# An antibody Fv against a ParB-like nuclease domain protein

The surface this antibody covers, on a ParB-like nuclease domain-containing protein from Alphaproteobacteria, is mostly loop. One part is an acidic turn near the N-terminus. The other is a longer stretch that presents an arginine, a proline and exposed backbone before entering a helix. All structures and changes in binding described here come from computation, not experiment.

Target: MKTIVDEAGEIIAKATDDHILIGGHHRLAVAASLGKRLFWRDTGEPVKLDLFFKHYGSSLRHTA

Starting antibody: VH: QVQLVQSGAEVKKPGASVKVSCKASGYTSTDSIMHWVRQAPGQGLEWMGRINLNGGSTKYAPRLQDRVTMTRDTSTSTVYMELSSLRSEDTAVYYCARASLDNDYYIGVWGQGTTVTVSS VL: DVVMTQSPLSLPVTLGQPASISCKSSQSLLYSNGNNYLNWFQQRPGQSPRRLIYKASNRDSGVPDRFSGSGSGTDFTLKISRVEAEDVGVYYCMQDLQLPNTFGQGTRLEIK

Co-folded model of the target and the binder:
């Protein structure tokens, strides 16, 4: 499980290495719609949002 | 209108450490990231690392991570870069450069540079 | 590390003529939000670098409109439509998508 942050360091979501969201589905969808850059907190590497779109479509809204 | 003012030139011997300061003046916010970039004489630019002024988190270039430390003092709007175990190849001009929320965290404003000379 | 390759490394230009500088990255700089995280900086002789272009094509405040950036993914170009004497200096591309952030080698622009 890894933490996703924005450039300000705000926690946006938590996910697995294979891009399964554990939490923060709404915050991720909002960040994506605003065009924010997102990073894995541990490595600082950019999050590839299109890999989440394969699971969640263009809307990242999801009832867990 | 933010300005970055760096500390003065330094002459050091191999094996010593240097600590360069970068003070922001004018209106600033803690929603800033300060980058450090160096330039050896006649050479290009090398990214050294960055510090997020909100919370103080750092990321360093892997080539330097064993020797570089970046810190901040929010009360004086100043960041510091310390490079230890200096070698002659560390002779360079050291720049701080600011990225802020207002500019979507792109590097915009640069300091005037600090010349560090490492000679035996 | 993402390698940034500029060409040419030396660019003599006749005053008033156009100039073009290429920057190629070893990995795509296009992020999921549709932006390319490629910046251009100018360093005049004896001065600190200054930002010219961010997000591949956006001019920074106060940069003359004779400067333009283009490209996407791995191939980027900085163009100066009519070179003026004040444009002498070294131009660097930089990627700020991946850590460590990396610069091109620089292109030295001179008036011939």
């Amino acid at each position: 499980m890894k933490t996703i942050v924005d450039e300000a360091g705000e926690i946006i979501a938590k996910a697995t290495d294979d891009h399964i969201l554990i939490g923060g589905h709404h915050r991720l969808a909002v960040a994506a719609s605003l065009g924010k850059r997102l990073f894995w907190r541990d490595t600082g590497e950019p999050v590839k949002l299109d890999l989440f779109f394969k699971h969640y479509g263009s809307s990242l809204r999801h009832t867990a | 209108q933010v300005q970055l003012v760096q500390s003065g030139a330094e002459v050091k011997k191999p094996g010593a450490s240097v600590k360069v300061s970068c003070k922001a003046s004018g209106y600033t916010s803690t929603d800033s990231i300060m980058h450090w970039v160096r330039q050896a004489p006649g050479q290009g630019l090398e990214w050294m690392g960055r510090i997020n002024l909100n919370g103080g988190s750092t990321k360093y270039a892997p080539r330097l991570q064993d020797r570089v430390t970046m810190t901040r003092d929010t009360s004086t709007s100043t960041v510091y870069m310390e490079l230890s175990s200096l070698r002659s190849e560390d002779t360079a001009v050291y720049y701080c450069a600011r990225a802020s929320l207002d500019n979507d965290y792109y590097i915009g404003v640069w300091g005037q540079g600090t010349t560090v000379t490492v000679s035996s | 590390d993402v390698v940034m390759t500029q060409s040419p490394l030396s660019l003599p230009v006749t005053l008033g003529q156009p100039a073009s500088i290429s920057c190629k990255s070893s990995q795509s700089l296009l992020y999921s939000n549709g932006n390319n995280y490629l910046n251009w900086f100018q360093q005049r002789p004896g001065q600190s670098p200054r930002r010219l272009i961010y997000k591949a094509s956006n001019r920074d405040s106060g940069v003359p409109d004779r400067f333009s950036g283009s490209g996407s993914g791995t191939d980027f170009t900085l163009k100066i439509s009519r070179v003026e004497a004040e444009d002498v200096g070294v131009y660097y591309c930089m990627q700020d998508l991946q850590l460590p952030n990396t610069f091109g080698q620089g292109t030295r622009l001179e008036i011939k």

Numbering is sequential along each chain, and antibody residues are marked heavy or light. At the start, the light chain lies along target G35 to L38 and G44 to L49. Heavy Y105 rests against target E7 in the acidic turn, and heavy K59 hydrogen-bonds to the backbone of target D42.

## The light chain at target R37 and P46

Light L97V is predicted to impair binding. The leucine, in CDR-L3, lies against target P46. Valine's shorter reach may matter, but the mutant cannot be placed reliably enough to tell.

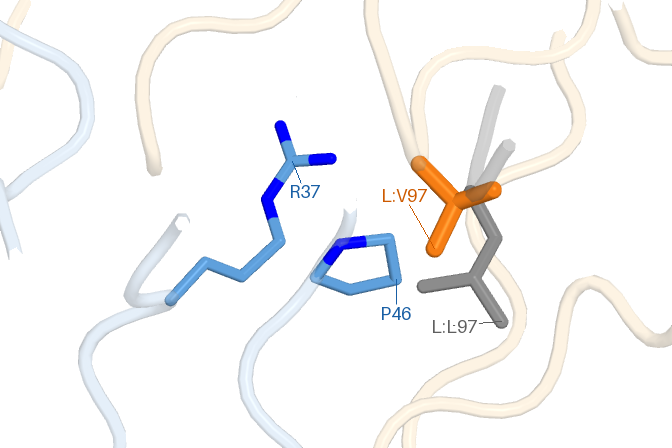
Light L97V beside target R37 and P46, with the old side chain gray, the new one orange and target residues blue. The close-ups each come from a single predicted structure, whose polar contacts are dashed; the description keeps to bonds found in a majority of the models.

Light Y37D + L97D ranks worse than the start. Light Y37, in CDR-L1, normally leans on target R37, so two packing side chains become small charged ones. Lost packing is a plausible cause, though the pose is uncertain and neither mutation can be singled out.

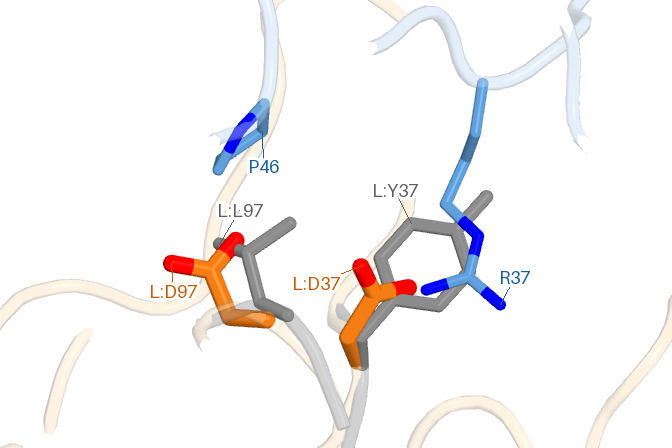
Light Y37D + L97D laid onto the earlier pose, with target R37 and P46.

## CDR-H2 and the acidic turn

Heavy N52Y is expected to reduce affinity. The asparagine only grazes target E7 and A8. A ring may be too bulky here, although there is no dependable model of this complex to show it.

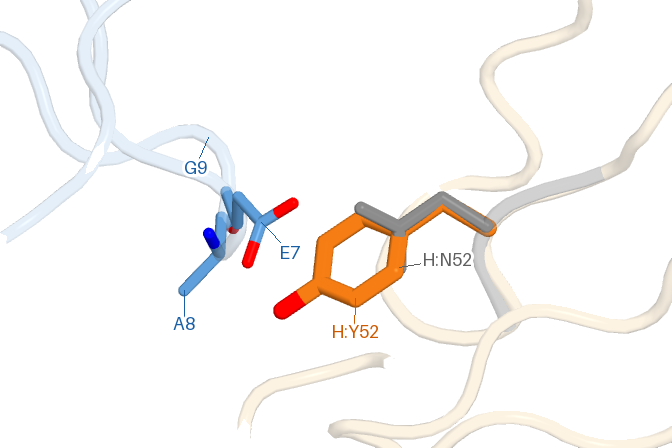
Heavy N52Y superimposed on the earlier pose, near target E7, A8 and G9.

## CDR-L3 over the proline

Light Q98Y ranks better and becomes the running best. Both glutamine and tyrosine sit against target P46, so the partner is unchanged. Aromatic faces pair well with proline rings, which probably accounts for the gain.

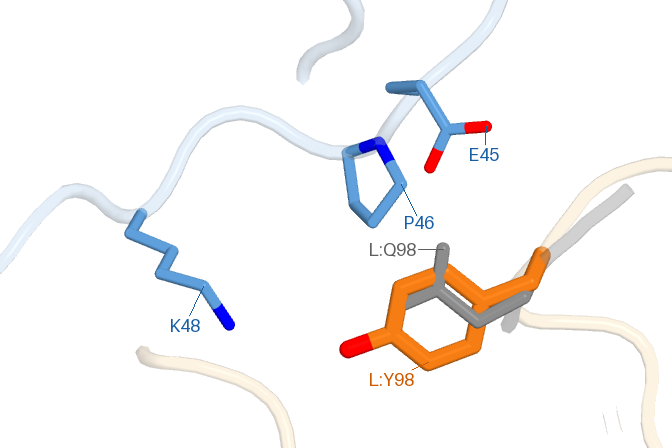
Light Q98Y with target E45, P46 and K48.

## The heavy loops around target E7 and A8

Heavy D31R + Y106A is predicted to improve binding, and both mutations are carried forward. In CDR-H1, arginine settles against target A8, which the aspartate hardly reached, and its positive charge should suit the acidic turn. Heavy position 106, in CDR-H3, makes no lasting target contact as either residue. The arginine is the easier explanation, but the pair does not separate their effects.

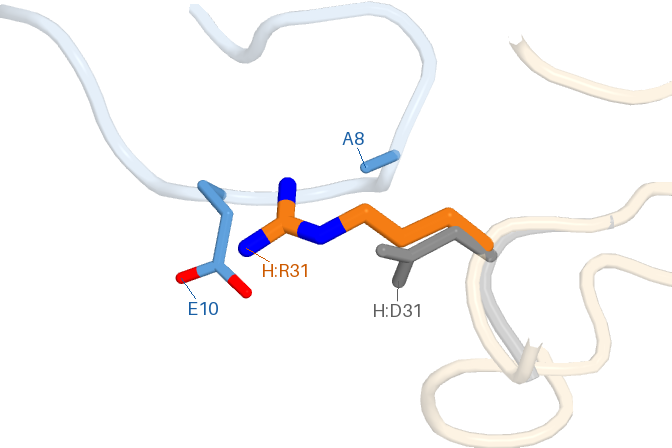
Heavy D31R near target A8 and E10.

Heavy R31D + N52D ranks worse than this new running best, in which heavy N52 hydrogen-bonds to the backbone of target E7. That bond goes, as does the arginine's contact with target A8. Heavy N54 and K59 also lose their bonds to the backbone of target A8 and D42, respectively. The acidic turn likely repels the added carboxylates.

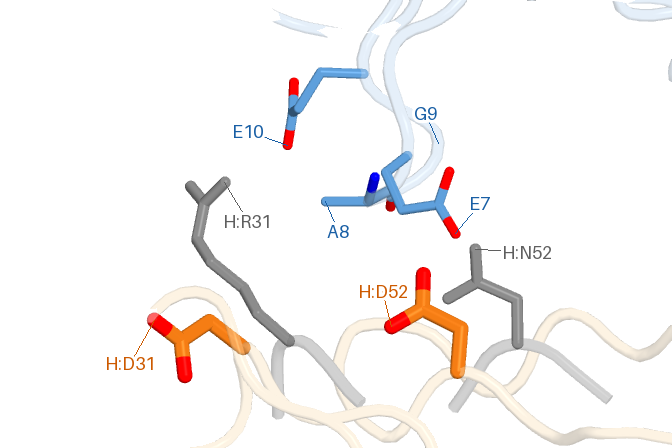
Heavy R31D + N52D with target E7 through E10.

With heavy N52Y + Y105D, affinity is expected to fall. Heavy Y52 trades the backbone bond for packing on target A8, while heavy D105, in CDR-H3, puts a negative charge beside target E7 where a ring used to lie. Heavy L101 picks up contact with that glutamate, but the heavy N54 and K59 backbone bonds disappear and light L99 leaves target G44.

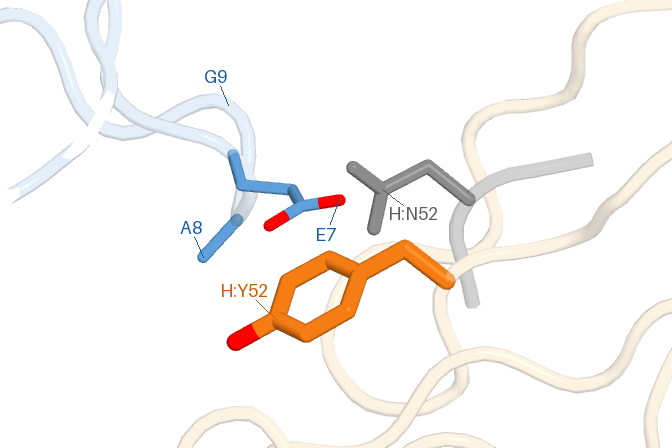
Heavy N52Y beside target E7, A8 and G9.

Heavy D104S is predicted to impair binding. Serine removes a negative charge close to target E7, which ought to help. The backbone of heavy Y105 gains a hydrogen bond to that residue while heavy N52 loses its own, so the contacts do not clearly explain the result.

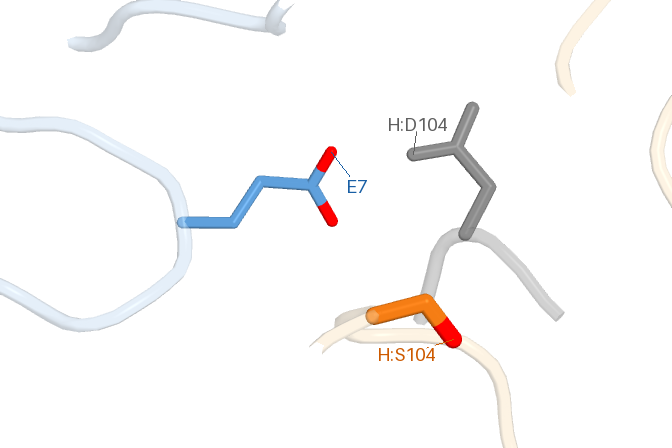
Heavy D104S next to target E7.

## The light loops along target G35 to L49

Light N33D ranks far worse than the running best. This CDR-L1 asparagine fits against target G35 and hydrogen-bonds to its backbone. Aspartate has nearly the same shape but cannot donate a hydrogen bond, a likely cause that stays unconfirmed because the mutant has no reliable pose.

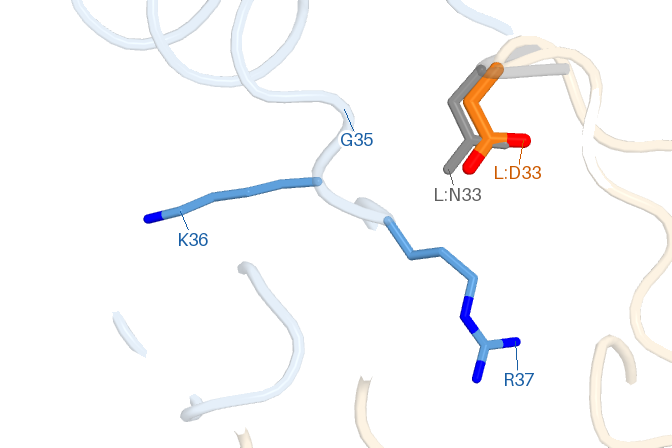
Light N33D with target G35, K36 and R37.

At the same position, light N33Y is expected to reduce affinity. Tyrosine spreads over target A32, G35, K36 and L49, and the backbone bond moves to target K36. Touching more of the target apparently does not replace the small amide's fit at the glycine.

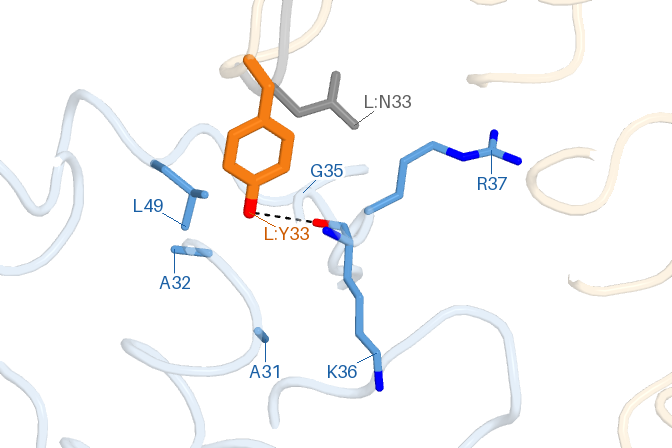
Light N33Y among target A32, G35, K36 and L49.

Light L97A ranks worse. Alanine only brushes target R37 and P46, and light S32 loses both its packing and its backbone bond at target L49. The leucine may therefore support neighbouring CDR-L1 as well as cover the proline.

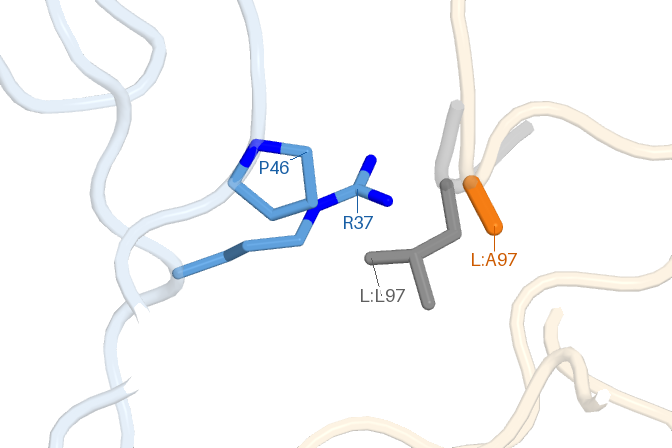
Light L97A near target R37 and P46.

For light D96W, the predicted loss of binding is large. This CDR-L3 position keeps its backbone hydrogen bond to target R37, and the indole adds packing there, but the antibody shifts on the target. The bulk probably forces that move, and a charge complementary to the arginine is gone too.

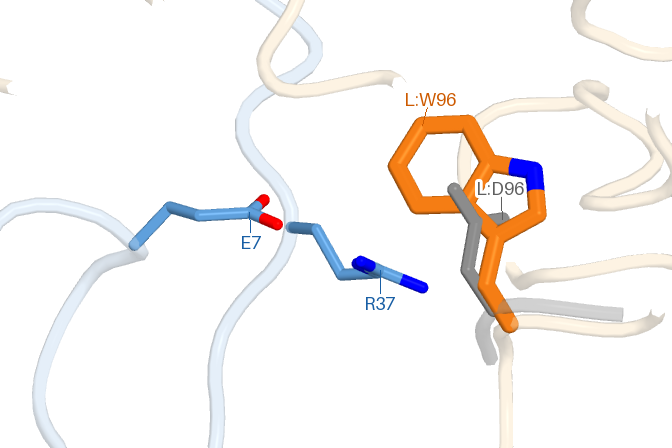
Light D96W with target E7 and R37.

## CDR-H2 and the two CDR3 loops

Heavy N52D + Y105D ranks worse than the running best. Heavy D52 gives up the backbone bond to target E7, and heavy D105 forms a salt bridge with target R37 but sits close to the charge of target E7. Although heavy R50 gains a bond to that glutamate's backbone, the heavy N54 and K59 backbone bonds and the light L99 contact are lost. The new interactions seem too little to compensate.

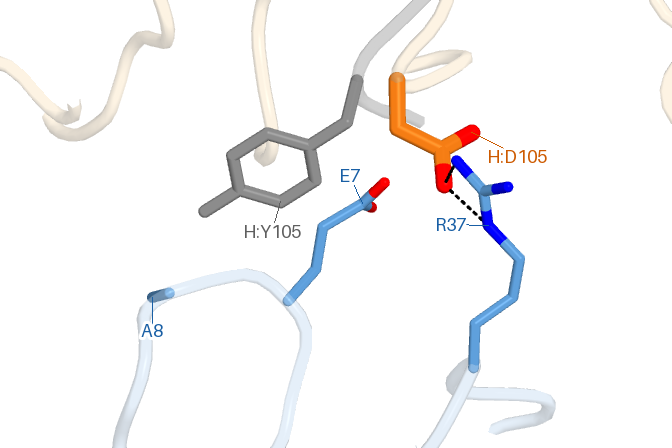
Heavy Y105D with target E7, A8 and R37.

Heavy N54V + light L97V is expected to reduce affinity sharply. Valine cannot make the hydrogen bonds that heavy N54 forms with target E10 and the backbone of target A8. Light V97 still meets target P46, and light D96 gains a salt bridge to target R37. The lost bonds probably contribute, but light L97V was unfavorable by itself in the starting design, so both mutations may cost something.

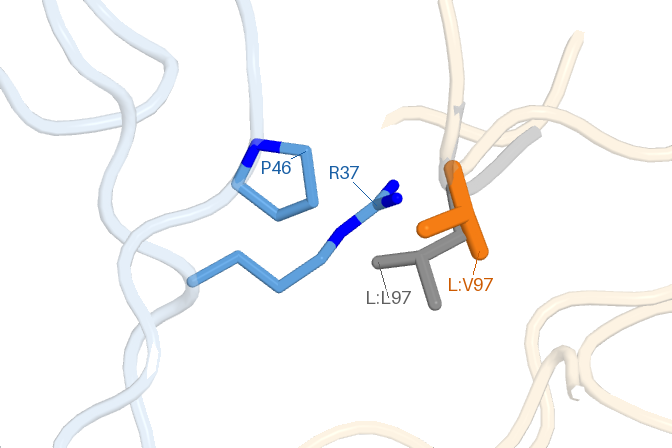
Light L97V alongside target R37 and P46.

Heavy N52L is predicted to improve binding and joins the running best. Leucine only skims target E7, A8 and G9, and the backbone bonds from heavy positions 52 and 54 are lost. In exchange, salt bridges form from heavy R31 to target D6 and from light D96 to target R37, though heavy R31 also nears positive target K36. A medium-sized, uncharged side chain may let the loops settle in a way that tyrosine or aspartate does not.

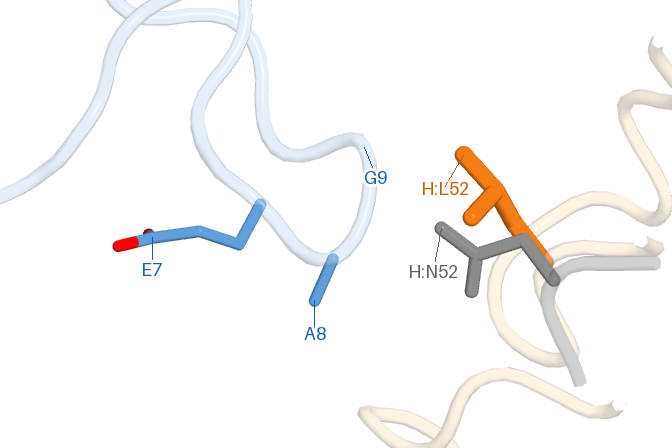
Heavy N52L by target E7, A8 and G9.

## The CDR1 loops

Light Y31N ranks far worse than the updated running best. The tyrosine lies among target R37, P46, V47 and L49 and hydrogen-bonds to the backbone of target L38 and V47. Asparagine is presumably too short to span this site, and no trustworthy pose emerges for the mutant.

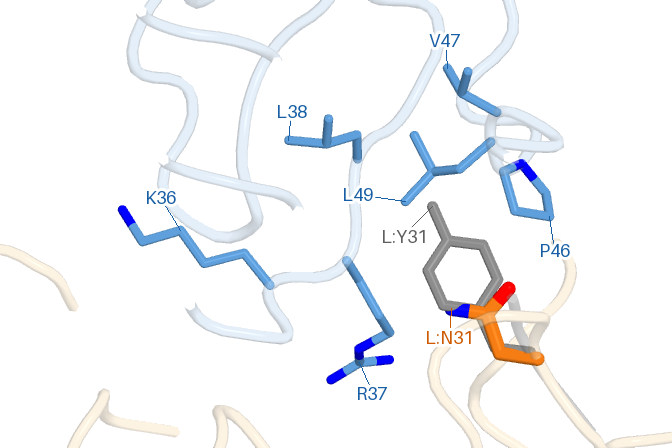
Light Y31N laid onto the earlier pose, with target R37, L38, P46, V47 and L49.

Heavy R31D + I33S is predicted to impair binding. The arginine's salt bridges to target D6 and E10 vanish, along with its packing on target A8 and the isoleucine's faint contact with target E7. Neither new residue holds a target contact, and heavy Y105 slips off target A8. Charge reversal is the likelier cause, though it is not isolated here.

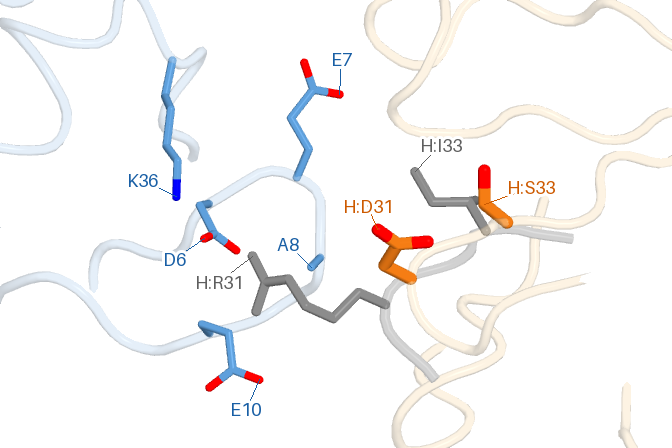
Heavy R31D + I33S with target D6, E7, A8, E10 and K36.

## The whole interface

The best design carries heavy D31R + N52L + Y106A and light Q98Y. It ranks far better than the start, and its interface is modelled with confidence.

Final antibody: VH: QVQLVQSGAEVKKPGASVKVSCKASGYTSTRSIMHWVRQAPGQGLEWMGRILLNGGSTKYAPRLQDRVTMTRDTSTSTVYMELSSLRSEDTAVYYCARASLDNDYAIGVWGQGTTVTVSS VL: DVVMTQSPLSLPVTLGQPASISCKSSQSLLYSNGNNYLNWFQQRPGQSPRRLIYKASNRDSGVPDRFSGSGSGTDFTLKISRVEAEDVGVYYCMQDLYLPNTFGQGTRLEIK

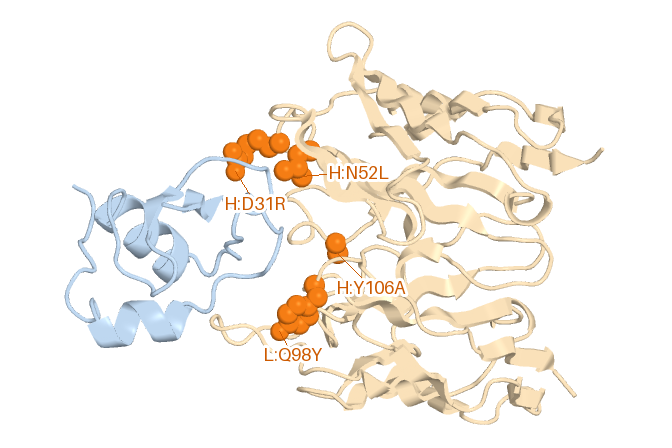
The final complex, with the target pale blue, the antibody pale orange and side chains that differ from the start as orange spheres.

Along the target's longer loop, the predictions favor close packing and hydrogen bonds to exposed backbone. That means tyrosine at light 31, asparagine at light 33 against target G35, and leucine at light 97 with an aromatic ring at light 98 over target P46. A small acidic residue at light 96 complements target R37.

At the acidic turn, they favor leucine at heavy 52 and, on the evidence of paired mutations, a positive charge at heavy 31, a hydrogen-bond donor at heavy 54 and tyrosine at heavy 105. New carboxylates facing this turn are best avoided, although the existing heavy D104 is preferred to serine. The predictions also disfavor aspartate at light 33, shorter side chains at light 31 and 97, and large rings at heavy 52, light 33 or light 96, even where those rings add contacts.